Student: The target is the RNA polymerase-binding protein RbpA from Actinomycetes.

Target sequence: MSTYGQKKKAWASEWAKLRKEYLSGKLMDVLVLPVNGGTSVRWECPACGETGTPVASEKLALTAGRGHMNIHVTPEDIQALEDMKVRRMPPELLSPFQRRRRDELEAHDQ

Starting minibinder: KLSRRTLIRLYIRKSRAWLRDIREDLRDLINDKEEGYSPEEIAEVLRESLRSFRRWQRRMRRYINA

Predicted complex (target, then binder):
Amino acid sequence: MSTYGQKKKAWASEWAKLRKEYLSGKLMDVLVLPVNGGTSVRWECPACGETGTPVASEKLALTAGRGHMNIHVTPEDIQALEDMKVRRMPPELLSPFQRRRRDELEAHDQ
Amino acid sequence: KLSRRTLIRLYIRKSRAWLRDIREDLRDLINDKEEGYSPEEIAEVLRESLRSFRRWQRRMRRYINA
Repeated sequence: MSTYGQKKKAWASEWAKLRKEYLSGKLMDVLVLPVNGGTSVRWECPACGETGTPVASEKLALTAGRGHMNIHVTPEDIQALEDMKVRRMPPELLSPFQRRRRDELEAHDQ
Repeated sequence: KLSRRTLIRLYIRKSRAWLRDIREDLRDLINDKEEGYSPEEIAEVLRESLRSFRRWQRRMRRYINA
């Protein structure tokens, strides 16, 4: 049987995947477009049109552009993520606050 | 509109998650030996990431206080 610490680490890994899957369904990826005749690239946000500083590689542009996309995550999205977390979390890992929230959510489901 | 207390909790949680993501991204760039990104290239990504973070903080503070 796994220790509490081992269960907590396993859940953290699982949650990282679930969170990423939820956000990828909600947010568009940034575009990476060539500039300066193709010698550099920049990110462009499809949601608001903002662009980044030209950089040498796609990886640099994507790293900065994904940071920008966080601006489009609403407080409501963050709450929805937290609610999904407490619904999916193994019960033995829930804090008292999280347990109360899960009970509230399950009551509303009725 | 969510309650003020809920918004503050979400603001703190998102701030921690976002700063963690920035740290992990920088570590990945630094450890990419094959690309060998220069300190200047890495610094530019960091500056842009922090600019986005600060813009979000200002927006959230405004939203919480409205």

None of these binders has been made or tested, so all structures and binding effects are predictions.

Is R55Y/M60V likely to strengthen binding?

Tutor: No, it probably weakens it. Both changes lie in the binder's second helix. Tyrosine still rests against target I71 but loses arginine's salt bridge to target E50, and the shorter valine no longer reaches target P75. Either loss could matter. The starting design remains the current lead.

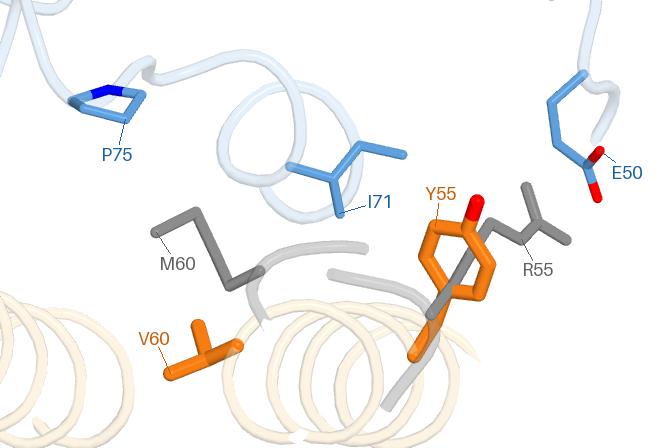
R55Y/M60V, with old side chains gray, new ones orange, and target E50, I71 and P75 blue. In every panel, a dashed line is a polar contact in that particular model; only those that persist from model to model count as bonds in the text.

Student: Is this binder improved by L10F/E48M?

Tutor: It appears not; predicted binding is far worse. Binder L10, in the first helix, lay against target I78. Binder E48, in the second, hydrogen-bonded to target W43 and the T53 backbone, bonds methionine is poorly equipped to make. The variant cannot be placed reliably, so its new contacts are unknown.

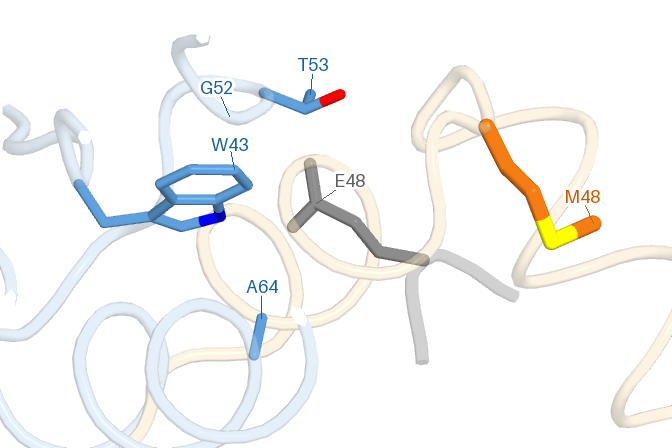
E48M overlaid on the earlier pose, with target W43, G52, T53 and A64.

Student: How does R9I/E48L affect the thermodynamic favourability of binding?

Tutor: It is predicted to drop sharply, again with no dependable binding arrangement. Binder R9, in the first helix, had no lasting target contact, so suspicion falls on E48L, whose side chain cannot hydrogen-bond.

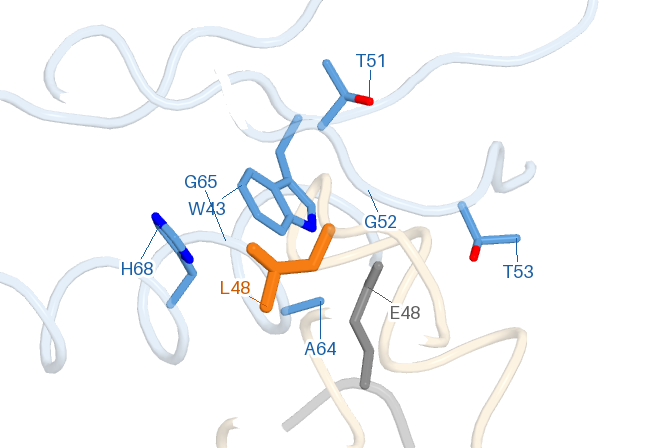
E48L overlaid on the earlier pose, near target W43, T53, A64 and H68.

Student: What does D25Y/E48V do to binding?

Tutor: It greatly weakens predicted binding and leaves the placement uncertain. Binder D25, in the first helix, touched target T63, where tyrosine may be too bulky. Still, three variants now share the loss of binder E48, suggesting that it anchors the interface.

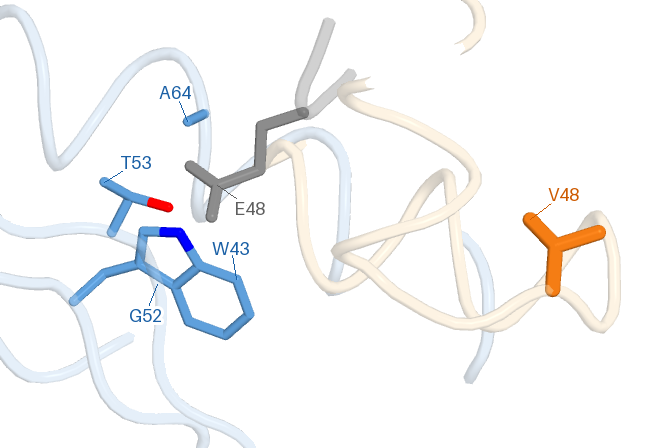
E48V overlaid on the earlier pose, with target W43, G52, T53 and A64.

Student: Is K14W/E44H likely to strengthen binding?

Tutor: No, it is probably neutral. In the first helix, binder K14 hydrogen-bonded to target N70 but sat near the like charge of target R19. Tryptophan instead nestles against target R19, L23, V73 and L81, and binder D21 gains a salt bridge to that arginine. In the second helix, histidine keeps a hydrogen bond to target T53. The added contacts bring no clear benefit, so neither change is kept.

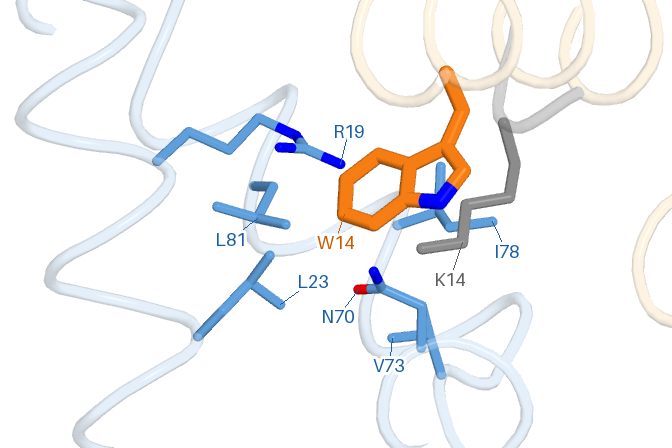
K14W among target R19, L23, N70, V73 and L81.

Student: Is the binder improved by V45S/R55N?

Tutor: It appears not; modelled binding worsens greatly, and no trustworthy pose emerges. Binder V45, in the second helix, fitted against target L60, T63 and A64. Small, polar serine probably suits that largely nonpolar patch poorly, and asparagine cannot replace the salt bridge to target E50.

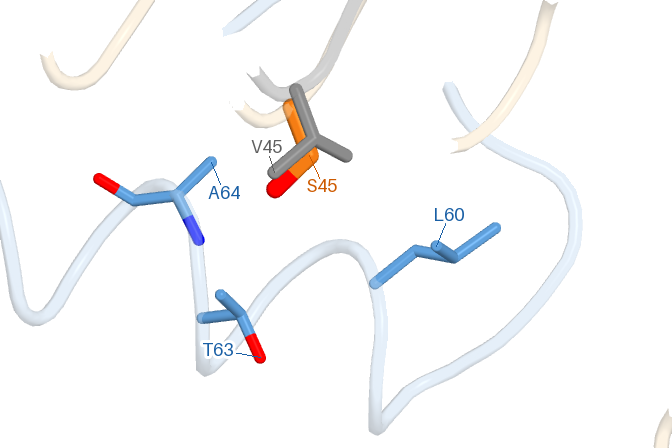
V45S beside target L60, T63 and A64.

Student: How is the favourability of binding affected by R13N/V45N?

Tutor: It goes down in the prediction, and the binder sits differently. Binder R13, in the first helix, only grazed target E82, and neither asparagine holds a target contact. Losing valine's nonpolar fit seems the likelier cause.

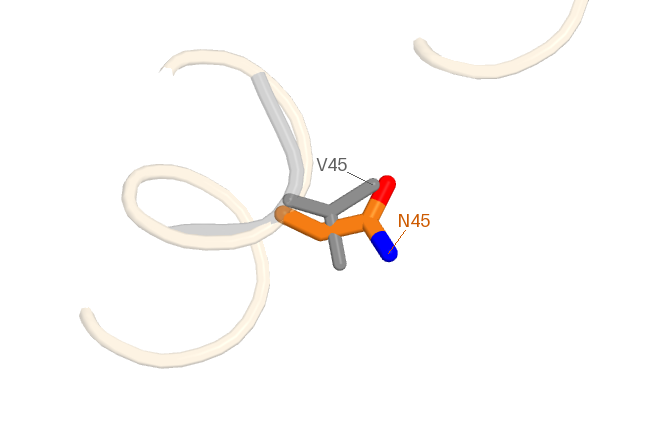
V45N, with the old binder overlaid on the new pose and no target residue close enough to draw.

Student: What does K14E/R59I do to binding?

Tutor: It strengthens predicted binding. Glutamate forms a salt bridge with target R19, where lysine presented a like charge. Binder A17 also meets that arginine, and binder D21 pairs with target R19 and K20. In the second helix, isoleucine gives up arginine's hydrogen bond to the target I71 backbone. Charge matching plausibly explains the gain, though neither change is isolated. This variant becomes the current lead.

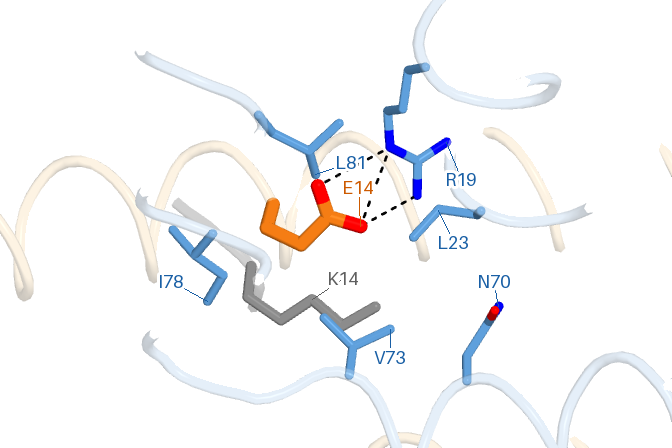
K14E with target R19, N70 and I78.

Student: Is E24G/E48P likely to strengthen binding?

Tutor: No, it probably weakens it. Glycine removes the first helix's salt bridge from position 24 to target K20. Proline touches target W43, A64 and H68 but lacks glutamate's hydrogen bonds. Both replacements also tend to destabilize helices, which may contribute.

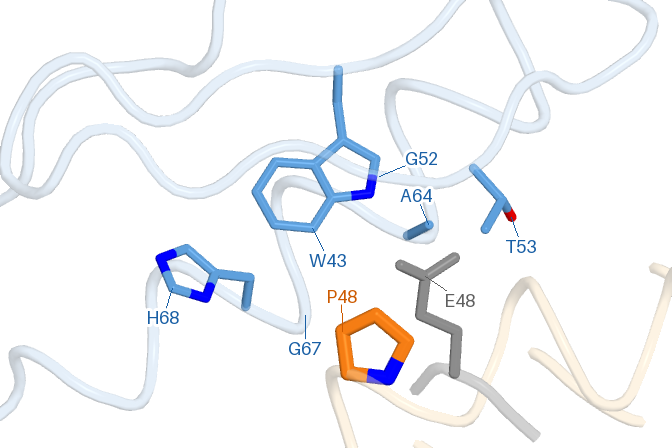
E48P near target W43, T53, A64 and H68.

Student: Is the current lead improved by V45Y/S52M?

Tutor: It appears not; computed binding worsens. Tyrosine retains contact with target T63 and A64 but loses L60, while methionine, also in the second helix, only skims the target, as serine did. Binder D21 loses its salt bridges too. The ring may be too large for valine's site.

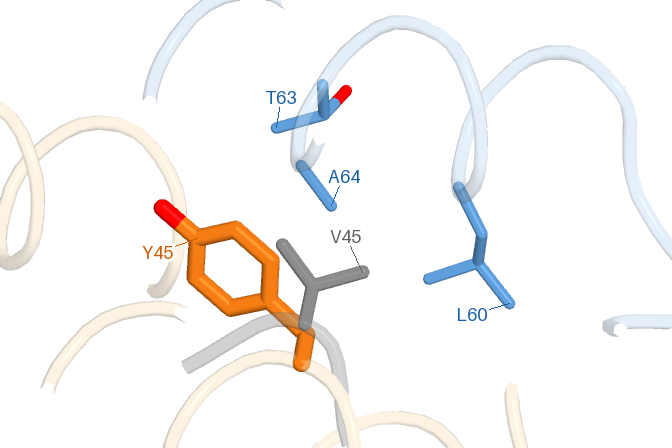
V45Y beside target L60, T63 and A64.

Student: How does E24L/W56L affect the thermodynamic favourability of binding?

Tutor: It is expected to fall. Binder W56, in the second helix, lay against target I71 and I78 and hydrogen-bonded to the V73 backbone; leucine keeps only the I71 contact. E24L removes a salt bridge to target K20, and binder M60 slips off target T74 and P75, so the cost may be shared.

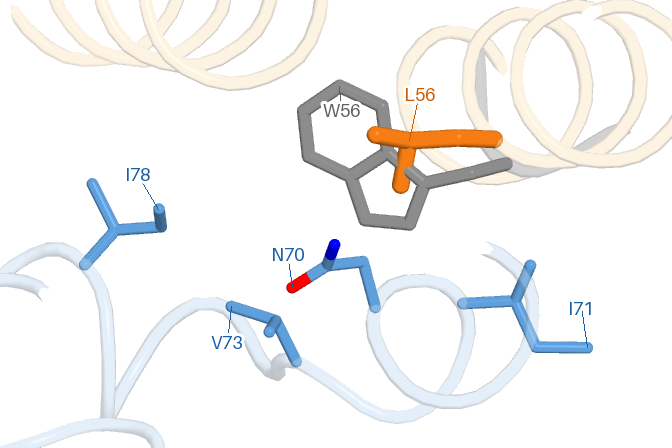
W56L with target N70, I71, V73 and I78.

Student: What does E14K/Y63R do to binding?

Tutor: Nothing notable; predicted binding holds steady. Lysine loses the salt bridge to target R19 but hydrogen-bonds to the backbones of target N70 and V73. Near the end of the second helix, arginine trades tyrosine's contact with target P75 for a salt bridge to target E76. These gains may offset the losses, so binder E14 seems replaceable in this setting. The current lead stays.

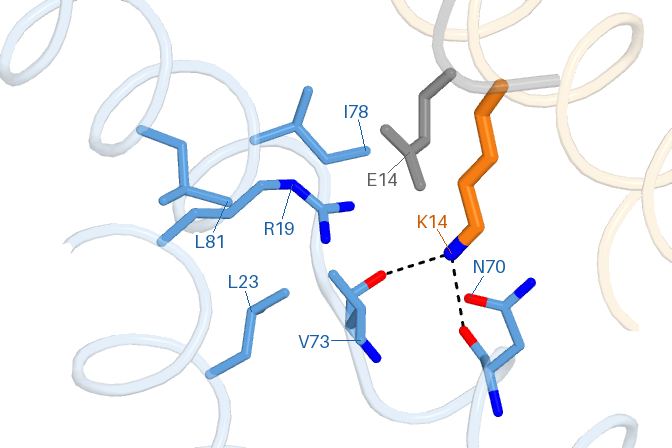
E14K with target R19, N70, V73 and I78.

Student: Is Y11F/D28Y likely to strengthen binding?

Tutor: No, it is probably neutral, and it is not kept. In the first helix, Y11F loses only a glancing contact with target I78. D28Y reduces a salt bridge with target K59 to a faint touch, perhaps tolerable because binder D32 also pairs with that lysine.

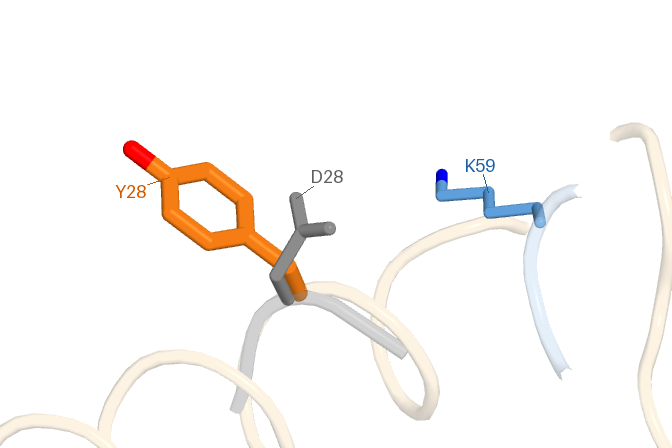
D28Y beside target K59.

Student: Is the binder improved by L2S/L29Y?

Tutor: It appears not; predicted binding worsens. In the opening loop, serine replaces packing against target Q79 with a hydrogen bond. In the first helix, tyrosine keeps leucine's contacts with target K59 and L60 and adds a hydrogen bond to T63. However, binder D28, D32 and Y37 all lose their hold on target K59, possibly because the larger ring disturbs that cluster.

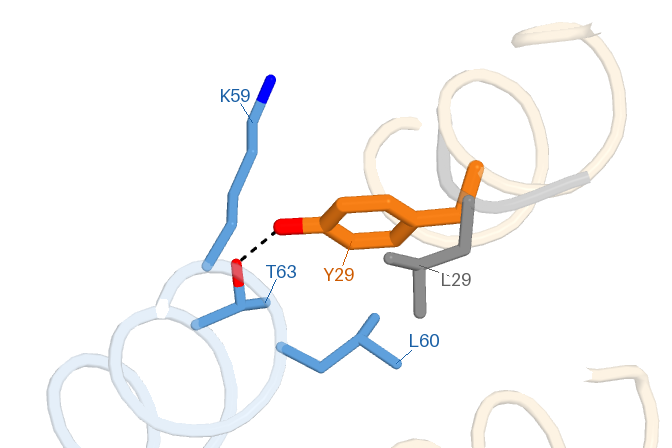
L29Y with target K59, L60 and T63.

Student: How is the favourability of binding affected by D25N/W56I?

Tutor: It is predicted to go down. Asparagine preserves the contact with target T63. Isoleucine touches target N70 and I71 but loses I78 and the V73 backbone bond, and binder D21's salt bridges disappear. Together with W56L, this suggests that tryptophan's broad ring and hydrogen-bond donor matter.

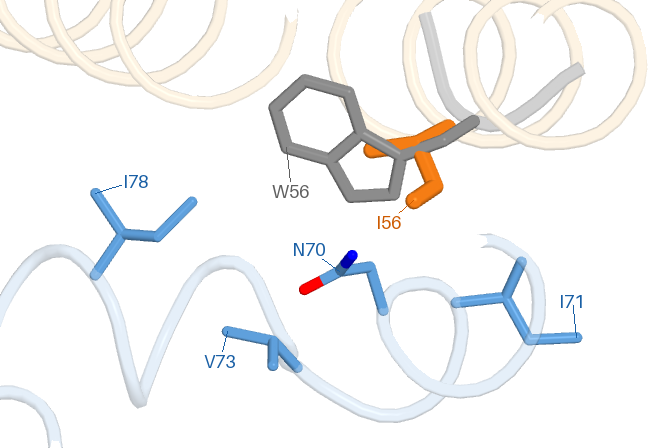
W56I with target N70, I71, V73 and I78.

Student: What does D21E/E44H do to binding?

Tutor: Nothing notable in the prediction. The longer glutamate keeps the salt bridge to target R19 and swaps the one to K20 for a hydrogen bond to N70. Histidine engages target T53 and V55 where glutamate made little contact, but binder E24 also loses target K20. The exchanges seem to cancel, and the current lead stays.

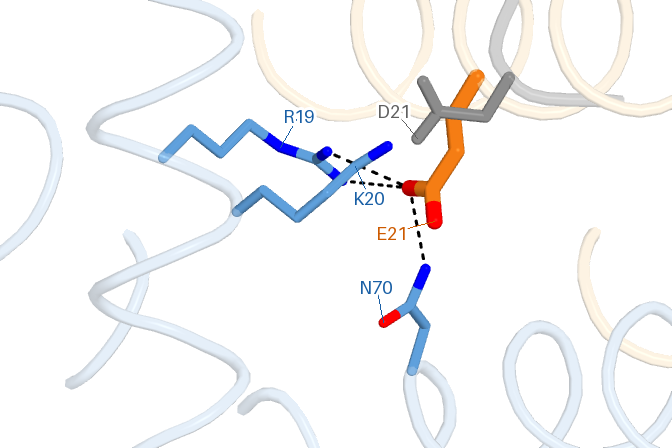
D21E with target R19, K20 and N70.

Student: Is Y37F/S49V likely to strengthen binding?

Tutor: Yes, that is the prediction. In the loop between the helices, phenylalanine keeps tyrosine's contacts with target K59 and L60 and adds S57. Valine, in the second helix, only brushes target T63 and A64, as serine did. Removing hydroxyls may make this patch easier to bury, but the small contact differences do not settle the cause. Both changes are kept.

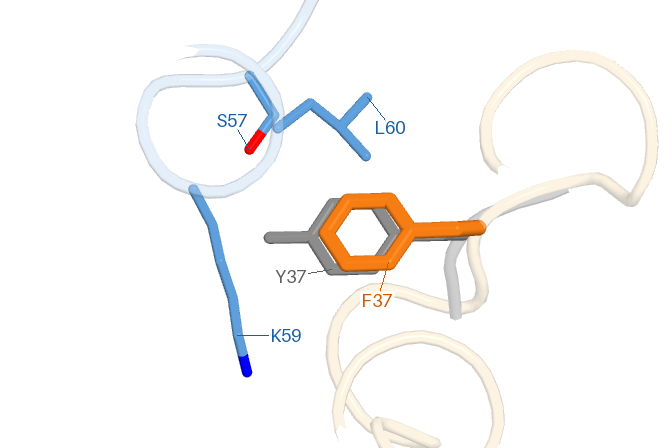
Y37F beside target S57, K59 and L60.

Student: Which design comes out best overall?

Tutor: The one carrying K14E/Y37F/S49V/R59I, which is predicted to bind far better than the start, with a confidently modelled interface.

Final sequence: KLSRRTLIRLYIRESRAWLRDIREDLRDLINDKEEGFSPEEIAEVLREVLRSFRRWQRIMRRYINA

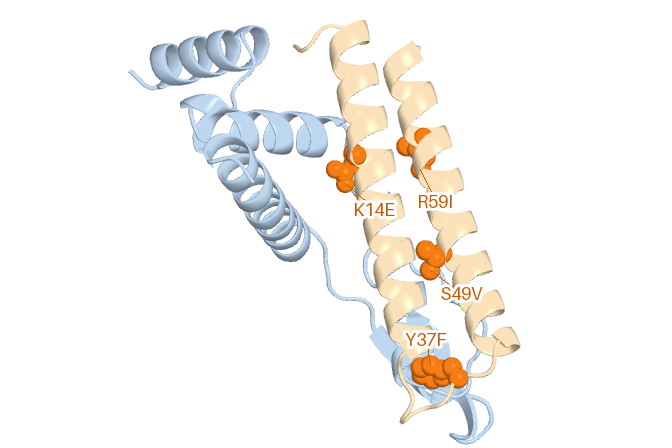
The final complex, with the target pale blue, the binder pale orange, and side chains that differ from the start as orange spheres.

Student: What does this target want from a binder?

Tutor: Because the changes came in pairs, individual roles are inferred. On the binder's second helix, the predictions favour E48 to hydrogen-bond with target W43, compact nonpolar V45 against target L60, T63 and A64, positive R55 beside target E50, and W56 spanning target I71 and I78. On the first helix, they favour acidic residues at 14, 21 and 24 facing target R19 and K20, although 14 tolerates alternatives. Around target K59 and L60, they favour binder L29, F37 and an acidic partner such as D32, with V49 nearby.

They argue against nonpolar replacements at binder position 48, polar or bulky ones at 45, smaller aliphatic ones at 56, and new contacts that cost target K59 all its salt bridges.